# Shaping a minibinder for a RelE/ParE family protein

The target is a plasmid stabilization system protein of the RelE/ParE family from Coriobacteriales, possibly a single domain of it. Its site is largely helical, with nonpolar side chains bordered by polar ones.

Target sequence: MYKVEYLPLALRDVTEIVSYIAGDLQNPRAAEKLAQEFMAVGDGLQSMPYRRRVYQTIRPLAHEYRALRVENYLMFYWIDEDAQVVTVARVIYRGASIASKLAPVS

Starting binder, 76 residues: ERVAKMPTSRRERRRARRLGDRVSGNGNIAELRSAVRYGRFTVQEKSDLFIYAMMFSKAGRLPFAEFLRLVLRLEQ

Modelled complex:
Amino acid sequence: MYKVEYLPLALRDVTEIVSYIAGDLQNPRAAEKLAQEFMAVGDGLQSMPYRRRVYQTIRPLAHEYRALRVENYLMFYWIDEDAQVVTVARVIYRGASIASKLAPVS
Amino acid sequence: ERVAKMPTSRRERRRARRLGDRVSGNGNIAELRSAVRYGRFTVQEKSDLFIYAMMFSKAGRLPFAEFLRLVLRLEQ
């Protein structure tokens, strides 16, 4: 079993997404449903983090990212096999510029 | 209406810690959850509690699921 950790950036990403749906779109049921899906997908990383292929990028990045899709969003993570830790770095709308959002993560 | 997406400054973290510690009895997760569920907060106080919850989660003291539940409550 892997320990799943979330970077501060990932927590902010999820907060902004949930806040947008619940507040700006005034759809708290959809926000709650999406939040529950984030929880379930994150929990799944405890046992099967390699089931997703490495996310291919043109720009070199500090980490070897993999992505899990949750509705219109992608949860980006990397695996530290020696530490047995999965780090979720970002949660990004899949229509966004992924490379731009991942590049600043060190 | 919108909370800034930029990195949180030292001053913002201190303000958030003061409020969060007060409403949670110095970091008691159950008290924090209760305060967020039943309390009423200004826009600024909600922003401070988001920062507090992120600091808790970063320190490993707040599971991701509990963090999301707090976020959902603060948005109502």

All structures and binding outcomes here are computed, not measured. Each step makes substitutions in the incumbent, the best binder so far. Target residues are labelled as such; all others belong to the binder.

## Step 1

Problem: What follows from S to V at position 57 and K to S at position 58?

Solution: Computed binding goes up sharply, and both substitutions are kept. In helix 3, V57 rests against target L11, which serine only grazed, while S58 largely releases target P8. Better nonpolar contact may explain the gain, though neither change is tested alone.

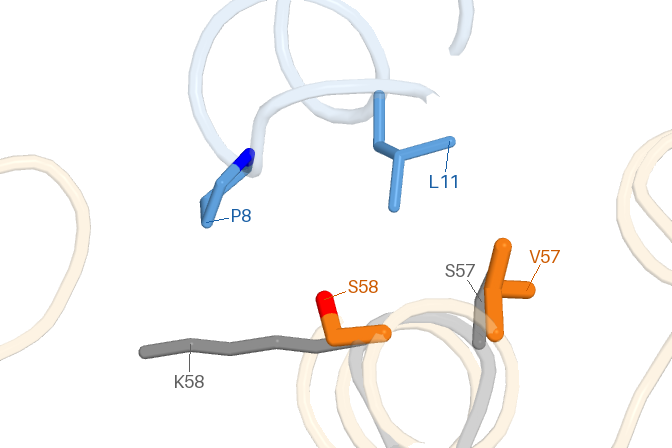
S to V at position 57 and K to S at position 58, old side chains gray and new orange, with target P8 and L11 in blue. Throughout, dashed lines are the polar contacts of just the one model drawn; the text counts only contacts that most of the models share.

## Step 2

Problem: How do F to I at position 50 and E to I at position 75 fare?

Solution: The predicted effect is positive, making this the incumbent. I50 retains contact with target T15. In helix 4, I75 gives up a hydrogen bond to target S19 but lies across target V18, S19 and A22, a patch that plausibly suits an uncharged side chain.

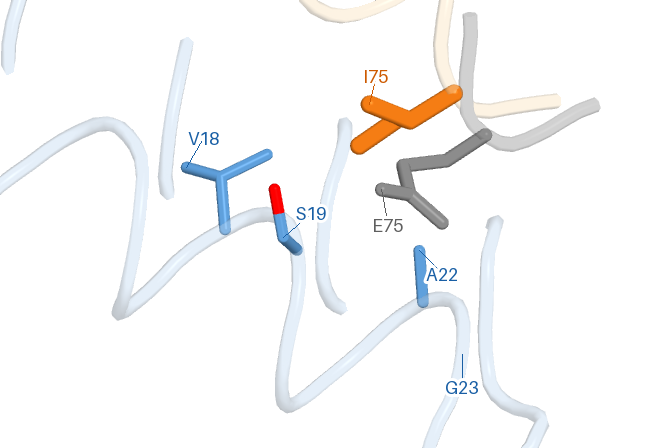
E to I at position 75, beside target V18, S19 and A22.

## Step 3

Problem: What about K to R at position 5 and A to L at position 65?

Solution: The pair is predicted to be very damaging. Position 5 loses its backbone hydrogen bond to target E16, and the binder shifts. L65 still meets target M39, but may need more room than alanine.

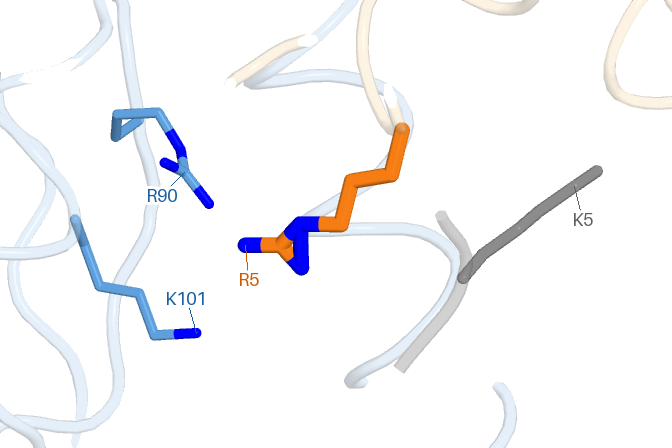
K to R at position 5 near target R90 and K101, with the old binder overlaid on the new pose.

## Step 4

Problem: What happens with V to S at position 71 and L to Q at position 72?

Solution: Computed binding goes down steeply. L72 lay against target E32 and A35; Q72 instead hydrogen-bonds to target S19 in a different binding arrangement, with S71 against target T15. This helix face probably needs nonpolar character to stay seated.

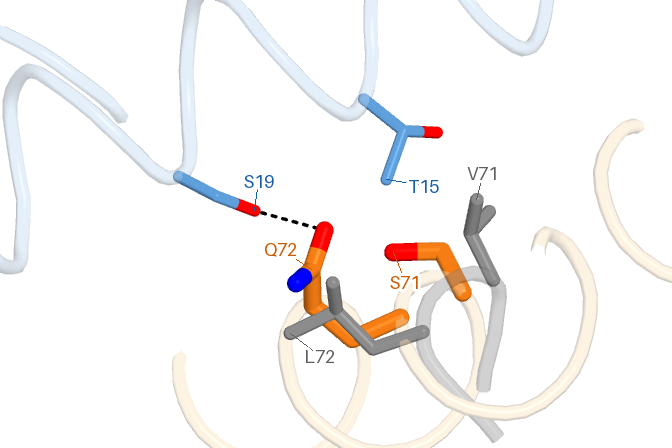
V to S at position 71 and L to Q at position 72 near target T15 and S19, old binder superimposed.

## Step 5

Problem: Do V to G at position 57 and I to V at position 75 matter?

Solution: They are predicted to be tolerated, with little change, and the incumbent stays. G57 only brushes target L11, and V75 releases target V18 and A22. New contacts elsewhere, including V71 with target T15, may compensate.

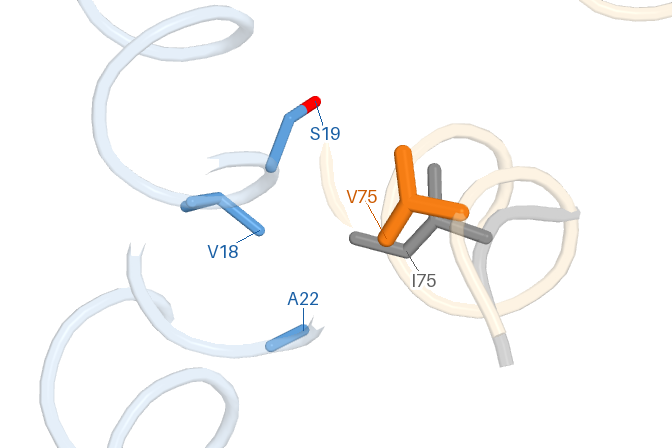
I to V at position 75, beside target V18, S19 and A22.

## Step 6

Problem: What comes of A to N at position 4 and V to L at position 57?

Solution: The predicted effect is strongly negative. Position 4 loses a faint contact with target E16. L57 reaches target Y6 as well as L11, while F64 loses target V14, suggesting that the added bulk displaces a neighbor.

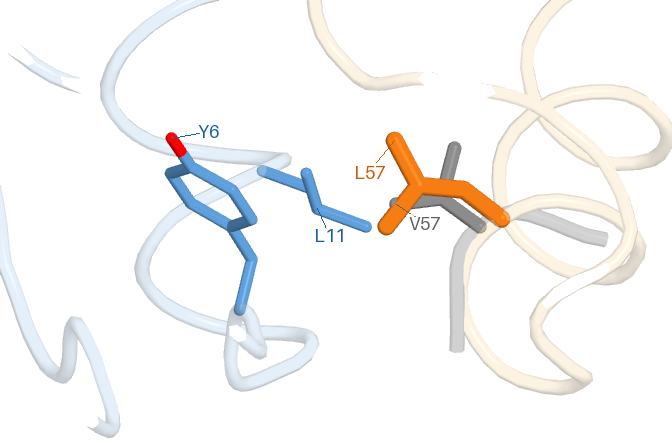
V to L at position 57, beside target Y6 and L11.

## Step 7

Problem: How do M to L at position 54 and F to M at position 64 compare?

Solution: Computed binding goes far down. The variant cannot be placed reliably, so its contacts are unknown. M54 covered target L11 and R12, and F64 nestled among target Y6, L11, V14, F38 and M39. Both replacements are nonpolar, so shape probably matters too.

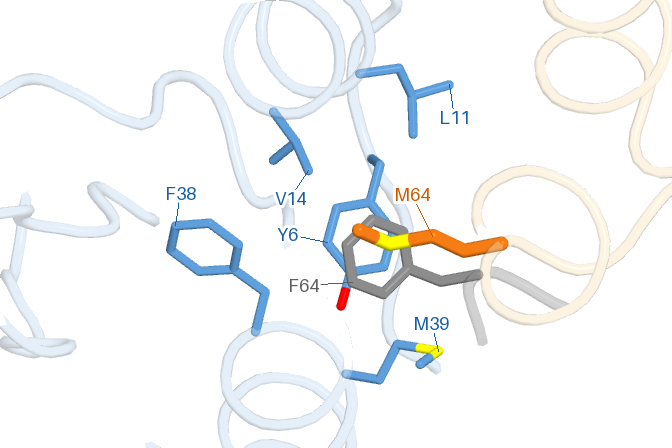
F to M at position 64, with target Y6, L11, V14, F38 and M39.

## Step 8

Problem: What do V to A at position 3 and S to A at position 58 do?

Solution: The predicted effect is roughly neutral, and neither is kept. Position 3 releases target Y20, and position 58 loses its glancing contacts, while P7 gains target L9. The lost contacts appear dispensable.

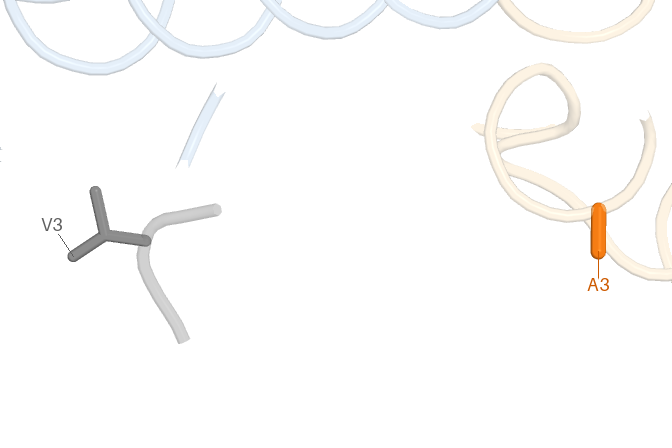
V to A at position 3, old binder superimposed, with no target residue near enough to draw.

## Step 9

Problem: Where do K to Q at position 5 and F to L at position 56 lead?

Solution: They are predicted to be advantageous, and both join the incumbent. Position 5 leaves target E16 to touch target V105 and hydrogen-bond with target S106. Position 56 makes no lasting contact either way, though an indirect contribution remains possible.

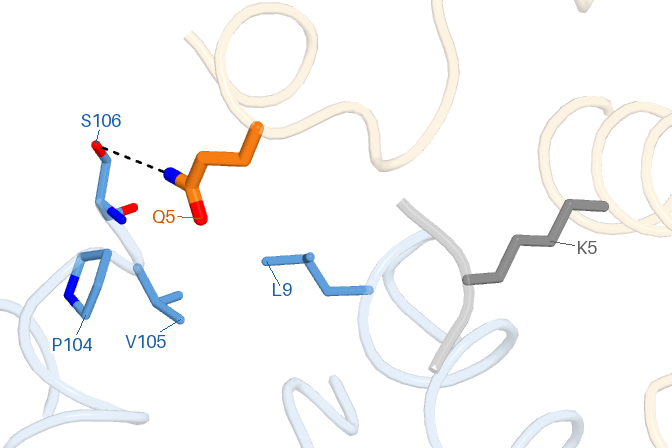
K to Q at position 5 near target V105 and S106, old binder superimposed.

## Step 10

Problem: What results from F to I at position 67 and L to M at position 68?

Solution: Computed binding goes down markedly. Position 67 trades target L11 for T15. M68 keeps leucine's partners, target V14, A35 and M39, and adds target T15. Losing the ring or adding flexibility may outweigh the new contacts.

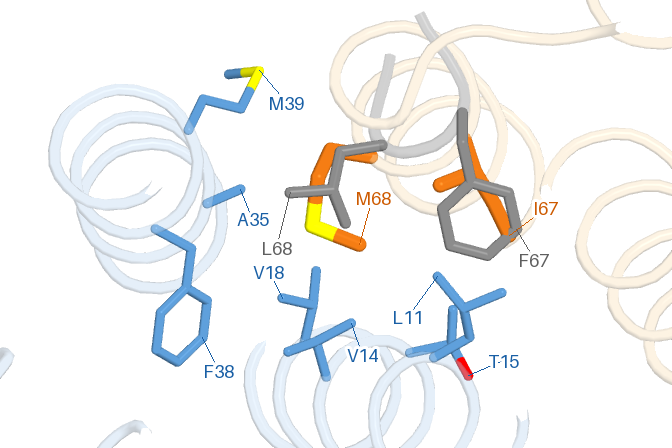
F to I at position 67 and L to M at position 68, with target L11, V14, T15 and A35.

## Step 11

Problem: How about F to T at position 64 and L to V at position 68?

Solution: This is predicted to be severely damaging. T64 retains only target Y6, and V68 no longer reaches target V14. The shorter side chains probably leave the nonpolar patch underfilled, despite hydrogen bonds gained between the binder's loop and target R12.

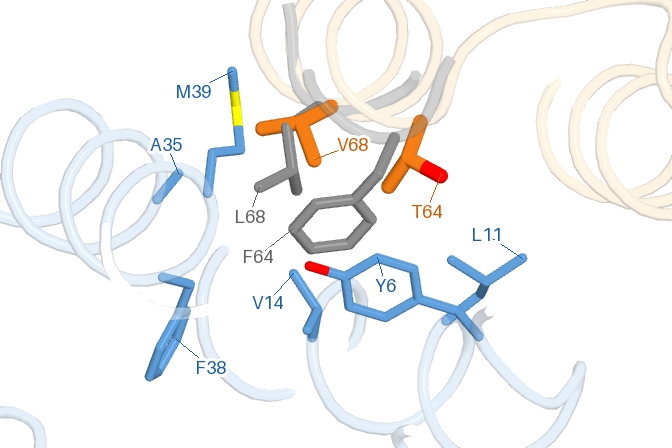
F to T at position 64 and L to V at position 68, with target Y6, V14 and M39.

## Step 12

Problem: What follows from M to F at position 54 and L to W at position 68?

Solution: The predicted effect is heavily negative. M54 met target L11 and R12, and L68 met target V14, A35 and M39, but now no dependable arrangement emerges. The rings may be too bulky.

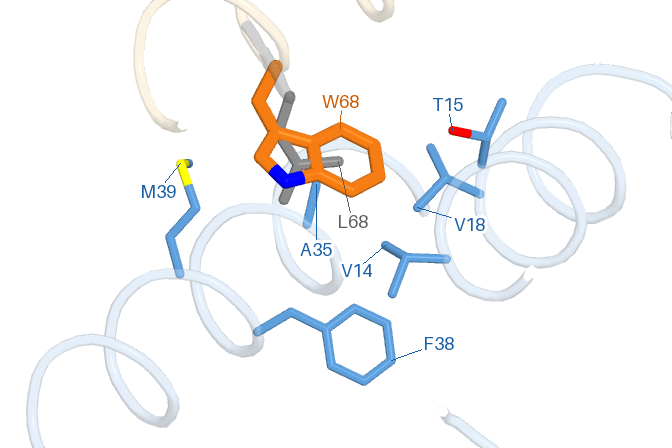
L to W at position 68, with target V14, A35 and M39.

## Step 13

Problem: How do Q to N at position 5 and T to V at position 8 fare?

Solution: Computed binding holds about level, leaving the incumbent in place. N5 exchanges target V105 for L7 and L9 and hydrogen-bonds to the backbone of target S106, apparently filling glutamine's role. Position 8 has no consistent contact before or after.

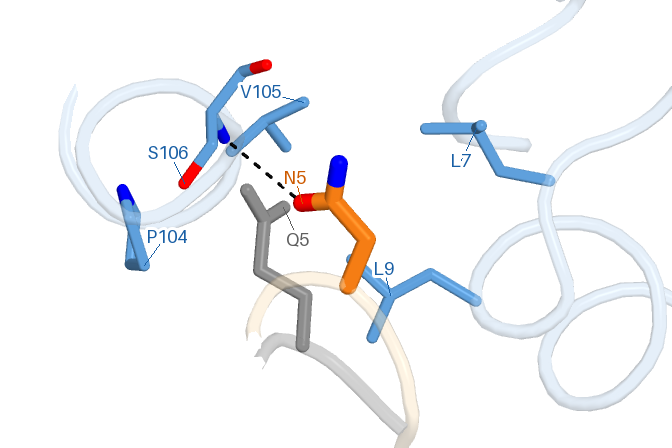
Q to N at position 5, among target L7, L9, V105 and S106.

## Step 14

Problem: What happens with P to M at position 7 and A to M at position 65?

Solution: Computed binding goes down. M7 keeps target R12 but loses target P8, while M65 meets target M39 as alanine did. A looser loop or crowding at position 65 could be responsible.

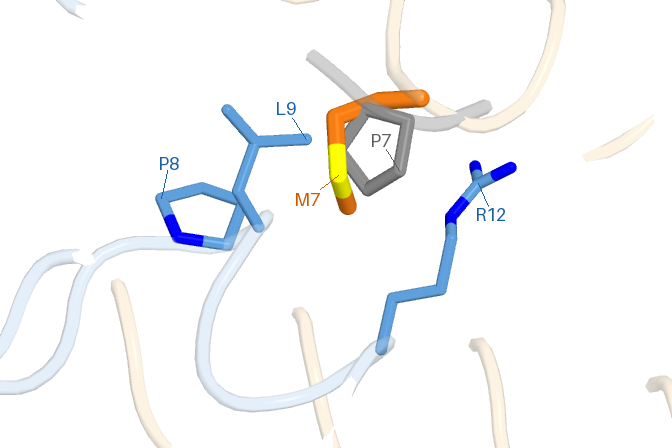
P to M at position 7, beside target P8, L9 and R12.

## Step 15

Problem: What about Q to L at position 5 and V to F at position 57?

Solution: Together they are predicted to be highly damaging. L5, lacking an amide, loses target V105 and S106. F57 adds target Y6 while F64 loses target V14, echoing step 6 and again suggesting crowding.

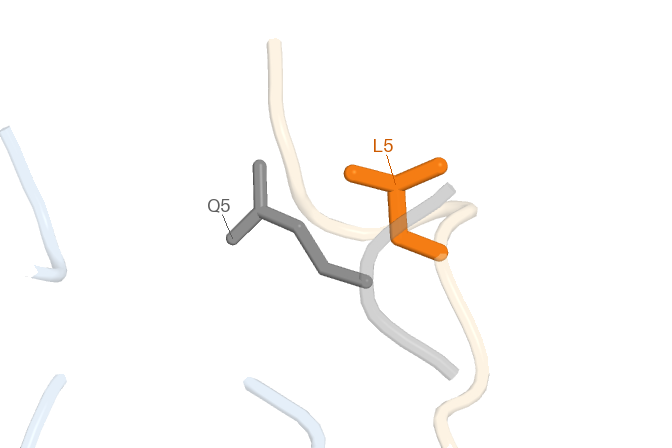
Q to L at position 5, old binder superimposed, with no target residue within drawing range.

## Step 16

Problem: What comes of P to D at position 7 and F to R at position 67?

Solution: The predicted effect is sharply negative. P7 touched target P8 and R12, and F67 covered target L11. Charge beside nonpolar surfaces may be costly, but there is no trustworthy placement to show it.

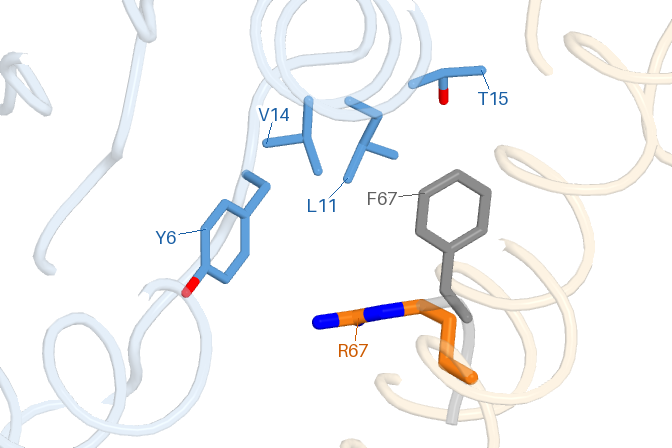
F to R at position 67, with target Y6, L11, V14 and T15.

## Step 17

Problem: Where do Q to N at position 5 and Q to L at position 76 lead?

Solution: The pair is predicted to be tolerated without clear gain, so the incumbent stands. N5 loses target V105 but again bonds to the backbone of target S106. Position 76, previously free, touches target P28 to no evident benefit.

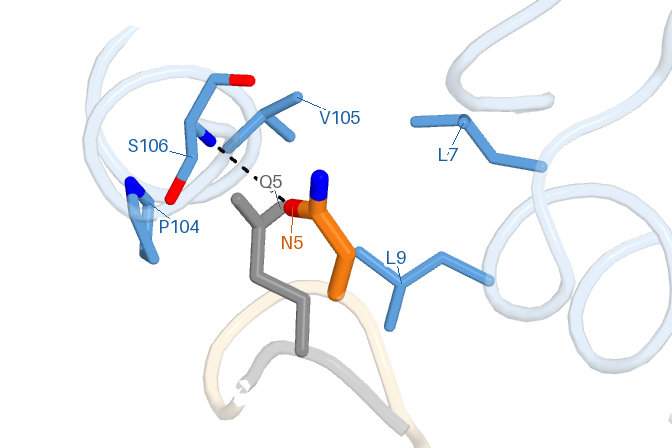
Q to N at position 5, near target V105 and S106.

## Step 18

Problem: What do F to S at position 64 and L to P at position 68 do?

Solution: Computed binding goes down greatly. S64 hydrogen-bonds to target D43 but abandons target L11, V14 and F38. P68 also loses target V14, and proline may distort the helix. New polar contacts seem unable to replace nonpolar burial.

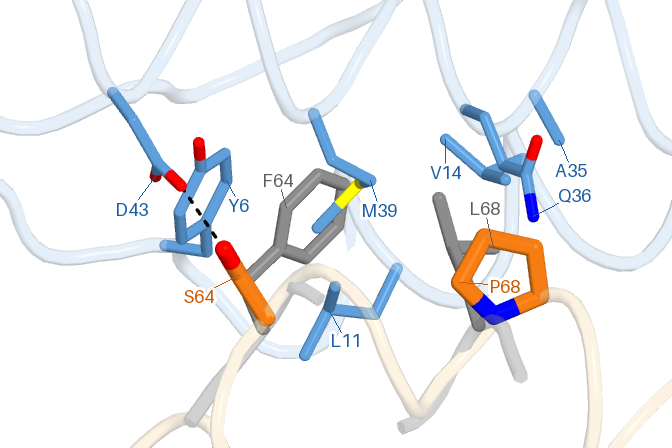
F to S at position 64 and L to P at position 68, with target L11, V14, M39 and D43.

## What this target wants

The best variant comes from step 9 and carries the substitutions of steps 1, 2 and 9. Its predicted binding ranks far above the start's, with a confidently modelled interface.

Final sequence: ERVAQMPTSRRERRRARRLGDRVSGNGNIAELRSAVRYGRFTVQEKSDLIIYAMMLVSAGRLPFAEFLRLVLRLIQ

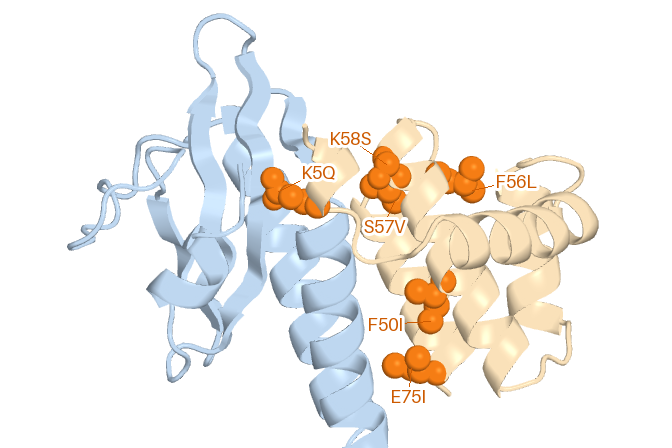
The final complex, target pale blue and binder pale orange, with side chains that differ from the start as orange spheres.

The predictions favor a closely fitted nonpolar face, although paired substitutions leave individual contributions uncertain. At its center, aromatic F64 and aliphatic L68 cover the patch around target V14 and M39, while M54, V57 and F67 surround target L11. L72 meets target A35, and I50 and I75 extend the face to target T15, V18 and A22. In the loop, the predictions favor proline at position 7 and an amide at position 5 that reaches target S106.

They argue against side chains larger than valine at position 57, bulk at position 65, polar replacements along the contact face of helix 4, and reshaping M54, F64, F67 or L68, even with other nonpolar residues.